The binder covered an arginine-rich surface of a putative NAD(P)H nitroreductase from Actinomycetes, formed by helices, a short stretch of strand and loops from near both ends of the chain. All structures and binding changes described here were computed from modelled interfaces, and none was measured.

Target sequence: MDVMTAVLTRRSEHVLHAPAPDDAEFTYLLRGASLAPDHGRLRPWRWILLRSEERAELGLSIAAETDAGAAETERLRNKYQRAPLSAALVFAPREHPVPEWEQLAAASCMAHSLMLLLHARDYGSIWRTGRLATSSAVGEFLGLRGSERLLGILDIGTPDAASGRSRRVPDDVSGNITRFKVPGDRAPGPAPAGSQGGR

Starting binder: MISKNKIESKIDEELDKLGLDVDQFILNFENFKPGSEIEGSYDDYYPGDDEYIVTVKVKYDDSSDDSEDNIRIKVTIRKKSEEER

Structure prediction before any mutation:
Amino acid sequence: MDVMTAVLTRRSEHVLHAPAPDDAEFTYLLRGASLAPDHGRLRPWRWILLRSEERAELGLSIAAETDAGAAETERLRNKYQRAPLSAALVFAPREHPVPEWEQLAAASCMAHSLMLLLHARDYGSIWRTGRLATSSAVGEFLGLRGSERLLGILDIGTPDAASGRSRRVPDDVSGNITRFKVPGDRAPGPAPAGSQGGR
Amino acid sequence: MISKNKIESKIDEELDKLGLDVDQFILNFENFKPGSEIEGSYDDYYPGDDEYIVTVKVKYDDSSDDSEDNIRIKVTIRKKSEEER
Repeated sequence: MDVMTAVLTRRSEHVLHAPAPDDAEFTYLLRGASLAPDHGRLRPWRWILLRSEERAELGLSIAAETDAGAAETERLRNKYQRAPLSAALVFAPREHPVPEWEQLAAASCMAHSLMLLLHARDYGSIWRTGRLATSSAVGEFLGLRGSERLLGILDIGTPDAASGRSRRVPDDVSGNITRFKVPGDRAPGPAPAGSQGGR
Repeated sequence: MISKNKIESKIDEELDKLGLDVDQFILNFENFKPGSEIEGSYDDYYPGDDEYIVTVKVKYDDSSDDSEDNIRIKVTIRKKSEEER
């Protein structure tokens, strides 16, 4: 699959079946994803793979934070076990002259590259955030330390047979692009009383 | 006042009743008070080659009771128009 096709056909896959990549294939794809831009080559991230019933604790952590009743607790216990693989993305910033915001950018670039590589291997994925990513109980369950943060959980598997395969139509992004203008060539803002021109 | 976490749990429960596995709604609670309504949308939903928007509306009833029953949740699913594609 060429890169243009991968970018235009990859989508969040809400229904995922077995198989998922095994640990060897996940590691192989992650090595490729590690080539994403990473100032200082810090690899300020780590992945935790969850494949089994231990994932019940993801929902149970949320149930406890919301003081959920028995029926809601049972629903949450099962909710995050639907995919064959849950890969927790931990942001692990280093104390380093490279600022933390650049390190977060590196982790995000790596994660997106991994999602494209998964797609090229005929896997599907979805990056779950929300309550999973903000819950302190989920973070404690996953063993997050110090300044580590959960950026989310990727559910990974084989896309459902009903999943779409056509190229997506990109949005119009012309409003997100401007040409830089040298100061003094820019139109001035609304002129105050007695103002001078745009220089 | 009902907590943001409890509202988000109630939204998640309503979505699950509809068989929807979407969980990344952004809702602005800043001015959420009795008699008001807030809304969030999720537009990364592709149950085929068609593109859909899932919208959640949360209305706070103007009752003085701040129980969970004071919150009404409405979920709508619509196919994106040709203009939106």

Each trial mutated the binder and was compared with the reference, the best design up to that point.

## Trial 1: Around the second strand

D44Q+Y46R+G48Y+D49T altered a segment in which Asp44 and Tyr46 engaged the target's Arg168, while Gly48 and Asp49 hydrogen-bonded to target Arg11 and the Gly164–Ser166 loop. The variant scored far below the start and could not be placed reliably. Removing two acids and adding an arginine probably suited this basic surface poorly.

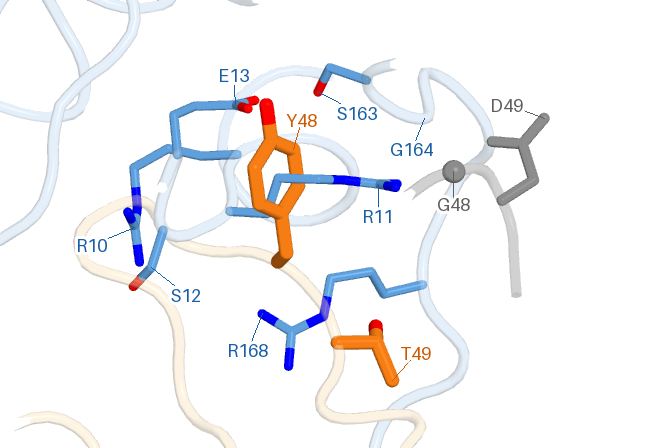
D49T and G48Y overlaid on the reference pose near target Arg11, Gly164 and Arg168, with old side chains gray, new ones orange and target residues blue. Only one of the repeated predictions is pictured each time, with dashes for its possible hydrogen bonds; a bond that most other predictions lack is treated as absent in the text.

## Trial 2: Ser9 and peripheral sites

In K6R+S9Q+V22L+R85K, only Ser9 had a substantial contact, a hydrogen bond to target Arg131. Predicted binding was essentially unchanged. Gln9 lay against target Glu72, and the binder's Asp21 and Asp23 gained salt bridges to Lys79 and Arg131, without net benefit.

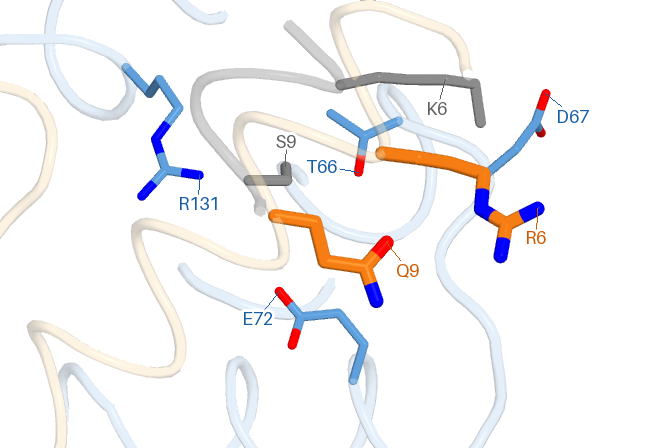
S9Q and K6R with target Thr66, Glu72 and Arg131.

## Trial 3: Asp16, Tyr42 and flanking sites

D16N+Y42L+E51R+R85Y replaced Asp16, paired with target Arg75 and Arg82, and Tyr42, hydrogen-bonded to target His14; the other two residues only grazed the target. The predicted effect was strongly negative, leaving no dependable binding mode. Asparagine cannot form salt bridges and leucine lacks the hydroxyl, so either loss could have contributed.

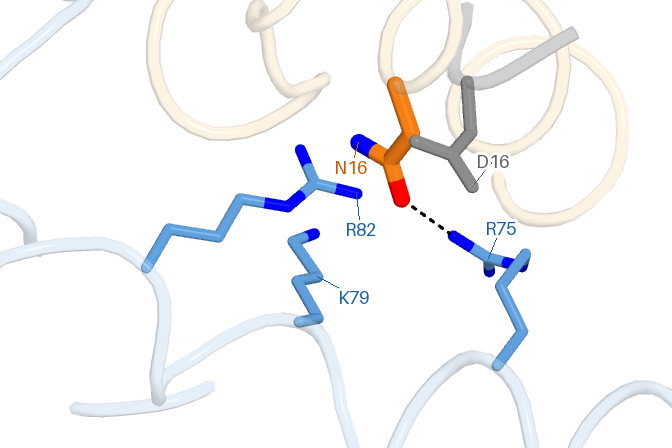
D16N with target Arg75, Lys79 and Arg82.

## Trial 4: Glu13

E13Q changed a helix residue that rested on target Arg75, close to the like-charged Glu72. The modelled interaction got stronger, and the variant became the reference. Gln13 still lay against Arg75 but now hydrogen-bonded to Glu72, suggesting that the amide had turned repulsion into attraction. Binder Ser9 lost its hydrogen bond, and Asp21 and Asp23 gained the salt bridges seen in trial 2.

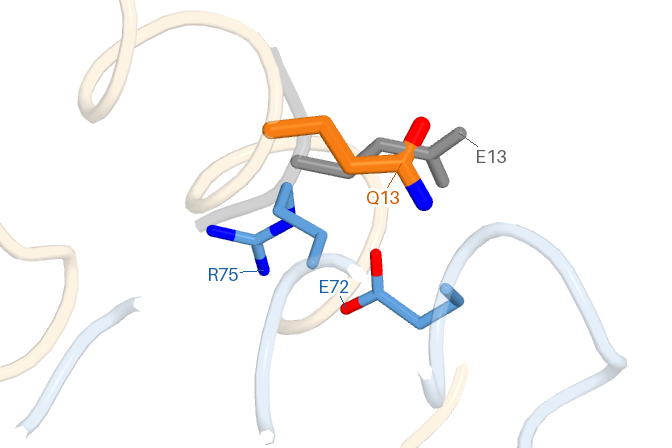
E13Q with target Glu72 and Arg75.

## Trial 5: Gly19 and outlying loops

G19Y+D61K+S81T+E84D combined a glycine that brushed target His14 with three residues lacking persistent contacts. It scored above the reference, and all four mutations were carried forward. Tyr19 settled against target His14 and Val15, while the others stayed clear of the target. The added ring was the likeliest contributor, although it was not tested alone.

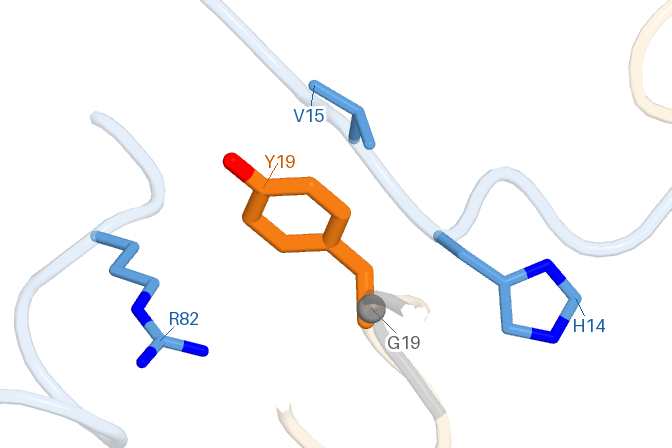
G19Y with target His14, Val15 and Arg82.

## Trial 6: Leu20 and residues 46–48

Before L20H+Y46F+P47T+G48H, Leu20 leaned on target His14, Tyr46 on Arg11 and Arg168, and Pro47 lightly on the Ala162–Gly164 loop; Gly48 bonded to Arg11 through its backbone. The set was predicted to be severely damaging, and its placement became uncertain. Phenylalanine lacks the hydroxyl for bonding to Arg168, and histidine may have crowded the glycine site.

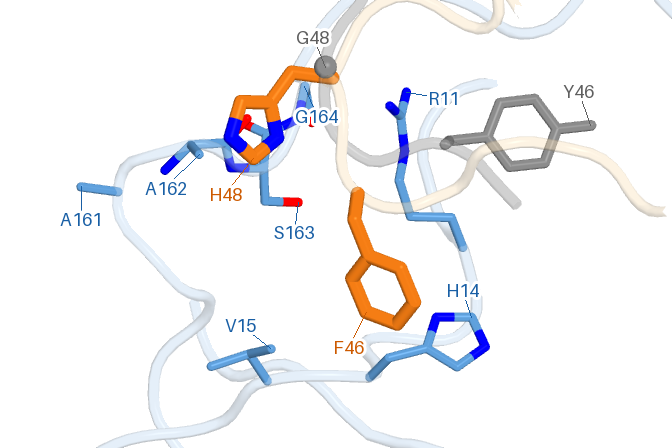
Y46F and G48H overlaid on the reference pose near target Arg11 and Ala162–Gly164.

## Trial 7: Lys80

K80R exchanged a loop lysine that formed a salt bridge with target Asp171. It was predicted to be tolerated, with no gain, and was not kept. Arginine preserved the bridge, so either cation appeared adequate.

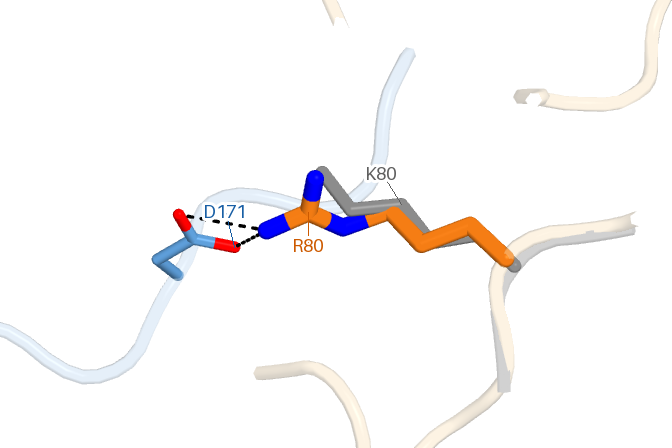
K80R with target Asp171.

## Trial 8: The helix face and two other sites

D12E+Q13K+Y19G+E51D involved Asp12, bridged to target Arg75, Lys79 and Arg131; Gln13, bonded to Glu72; Tyr19, against His14 and Val15; and Glu51, bonded to the Val169 backbone. The modelled interaction got much weaker. Glu12 lost the Arg131 bridge, and the other replacements made only glancing contact. The damage was plausibly cumulative.

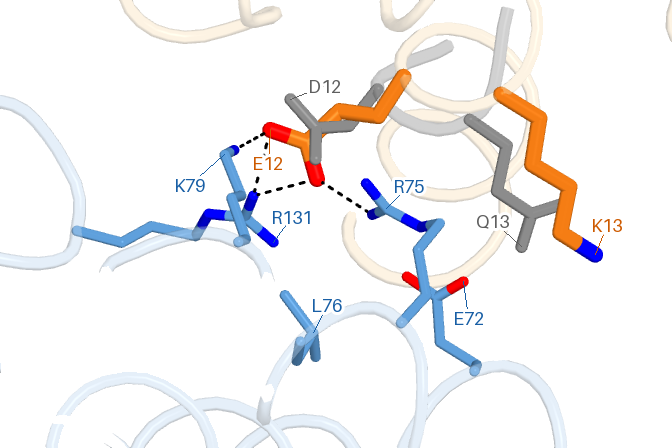
D12E and Q13K with target Glu72, Arg75, Lys79 and Arg131.

## Trial 9: Asn5, Val22 and two tyrosines

N5D+V22K+Y42N+Y46N replaced Asn5, which contacted target Glu65 and Thr66, the marginal Val22, and the tyrosines lying on target His14, Arg11 and Arg168. This variant scored far below the reference and had no convincing docked position. Asparagine offers little of a ring's flat surface, which may explain part of the loss.

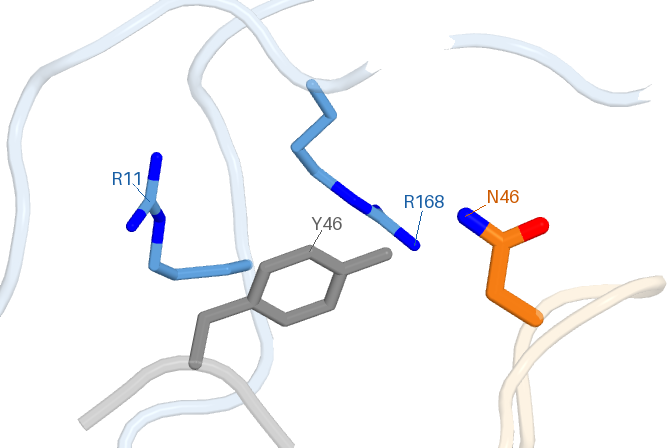
Y46N overlaid on the reference pose near target Arg11 and Arg168.

## Trial 10: Asp21

D21E lengthened a loop acid that bridged target Lys79 and Arg128. Despite conserving charge, it was predicted to weaken binding sharply, and no reliable complex emerged. The extra methylene presumably displaced the carboxylate in a site with little room for adjustment.

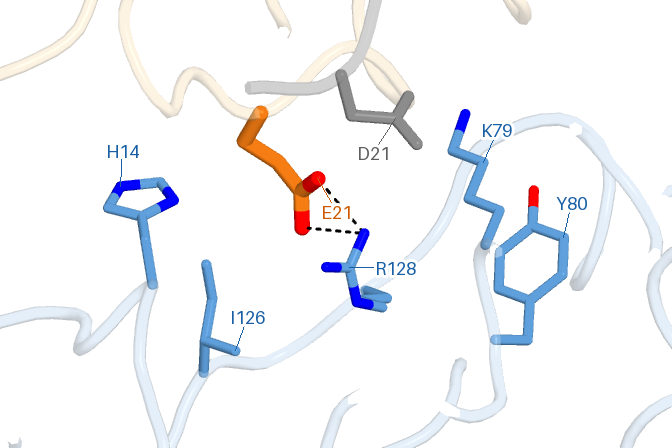
D21E with target Lys79, Tyr80 and Arg128.

## Trial 11: Positions 13, 19, 81 and 84

Q13E+Y19G+T81S+D84E restored four starting residues, removing Gln13 from target Glu72 and Tyr19 from His14 and Val15; the other sites lay off the interface. The predicted effect was negative. Glu13 again faced a like charge and Gly19 scarcely reached His14, consistent with the interpretations of trials 4 and 5.

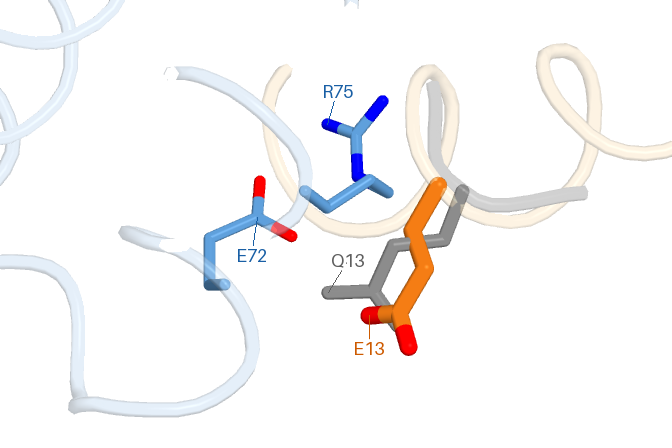
Q13E with target Glu72 and Arg75.

## Trial 12: Lys59

K59I changed a third-strand residue with no lasting target contact. The variant scored level with the reference, which was retained. Isoleucine likewise stayed out of the interface, probably explaining the indifference.

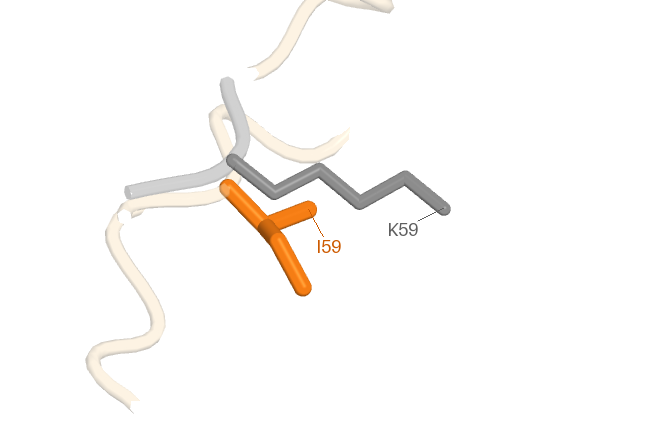
K59I, with no target residue close enough to be drawn.

## Trial 13: Glu8, Pro47 and two basic residues

In E8I+P47K+R72K+K80R, Glu8 grazed target Arg131, Pro47 skimmed the Ala162–Gly164 loop, the binder's Arg72 had no stable partner, and Lys80 paired with target Asp171. The combination was predicted to be advantageous and became the reference. The new side chains added no substantial contacts, but binder Gly48 gained a backbone hydrogen bond to Ala162, perhaps because removing proline relaxed the neighbouring chain. Other bonds were lost, including the Asp21 bridge to target Arg128, so the contacts did not clearly explain the gain.

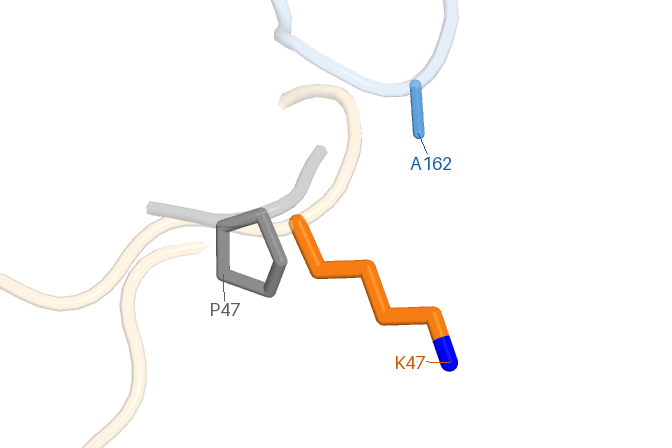
P47K with target Ala162.

## Trial 14: Asp16, Asp23, Tyr45 and Arg80

D16S+D23L+Y45L+R80N replaced the partners of target Arg75 and Arg82 (Asp16), Arg131 (Asp23) and Asp171 (Arg80), plus a tyrosine at the edge of His14. The modelled interaction weakened greatly, and the binder's position was unresolved. None of the replacements could form a salt bridge, the probable cause.

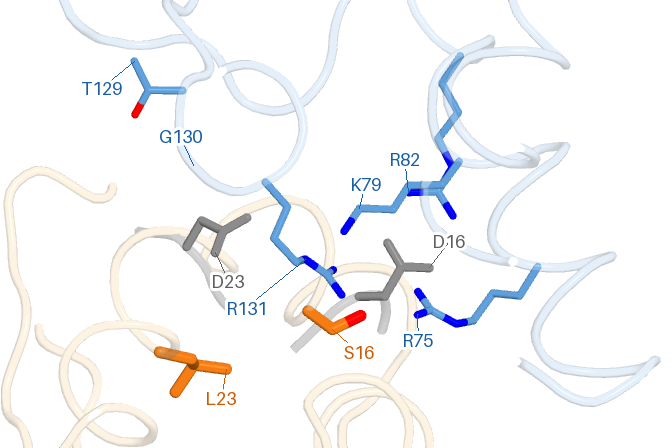
D23L and D16S overlaid on the reference pose near target Arg75, Arg82 and Arg131.

## Trial 15: Ser9, Leu20, Tyr45 and Arg80

S9R+L20F+Y45R+R80L altered the lightly engaged Ser9 and Tyr45, Leu20 against target His14, and Arg80 opposite target Asp171. The predicted effect was strongly negative. Yet Arg9 reached target Thr66 and Glu72, Phe20 stayed on His14, and Arg45 took over the Asp171 bridge from position 80. Binder Asp44 lost its hydrogen bond to Ser12, but the contacts offered no clear reason for so large a decline.

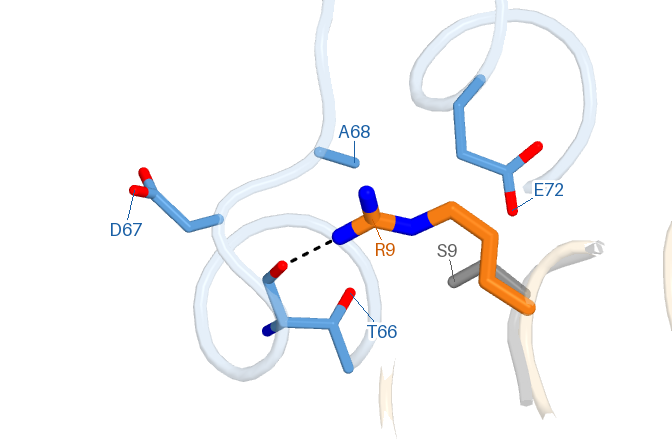
S9R with target Thr66 and Glu72.

## Trial 16: Asp16

D16M substituted the helix acid paired with target Arg75 and Arg82. It was predicted to be highly damaging, with no trustworthy bound arrangement. This single mutation implied a need for the carboxylate, in agreement with the asparagine and serine variants of trials 3 and 14.

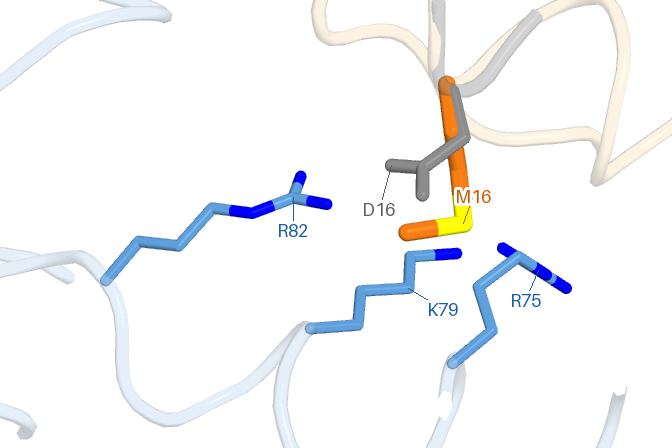
D16M overlaid on the reference pose near target Arg75, Lys79 and Arg82.

## The resulting design and its interface

The best design, from trial 13, carried E8I+Q13 in its first helix, the latter from E13Q, together with G19Y+P47K+D61K+R72K+K80R+S81T+E84D. It scored far above the start, and its interface was predicted with confidence.

Final binder: MISKNKIISKIDQELDKLYLDVDQFILNFENFKPGSEIEGSYDDYYKGDDEYIVTVKVKYKDSSDDSEDNIKIKVTIRKRTEEDR

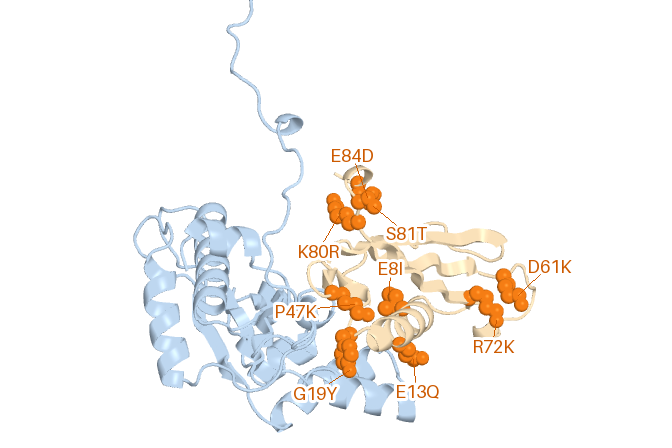
The final complex, with the target pale blue, the binder pale orange and side chains differing from the start as orange spheres.

The predictions favored binder aspartates facing the target's basic residues, most clearly at position 16, opposite Arg75 and Arg82, and at position 21, opposite Lys79, where even glutamate was damaging. Binder Asp12, Asp23, Asp44 and Asp49 extended this network, though they were tested only in combinations. Position 13 favored a neutral amide beside target Glu72, and position 80 accepted lysine or arginine opposite target Asp171.

With less direct support, the predictions favored binder Tyr19, Leu20 and Tyr42 around target His14 and Val15, Tyr46 against target Arg11 and Arg168, and glycine at position 48 for close backbone pairing. They argued against neutralizing or lengthening the central aspartates, placing an acid at position 13, or stripping away the interfacial rings.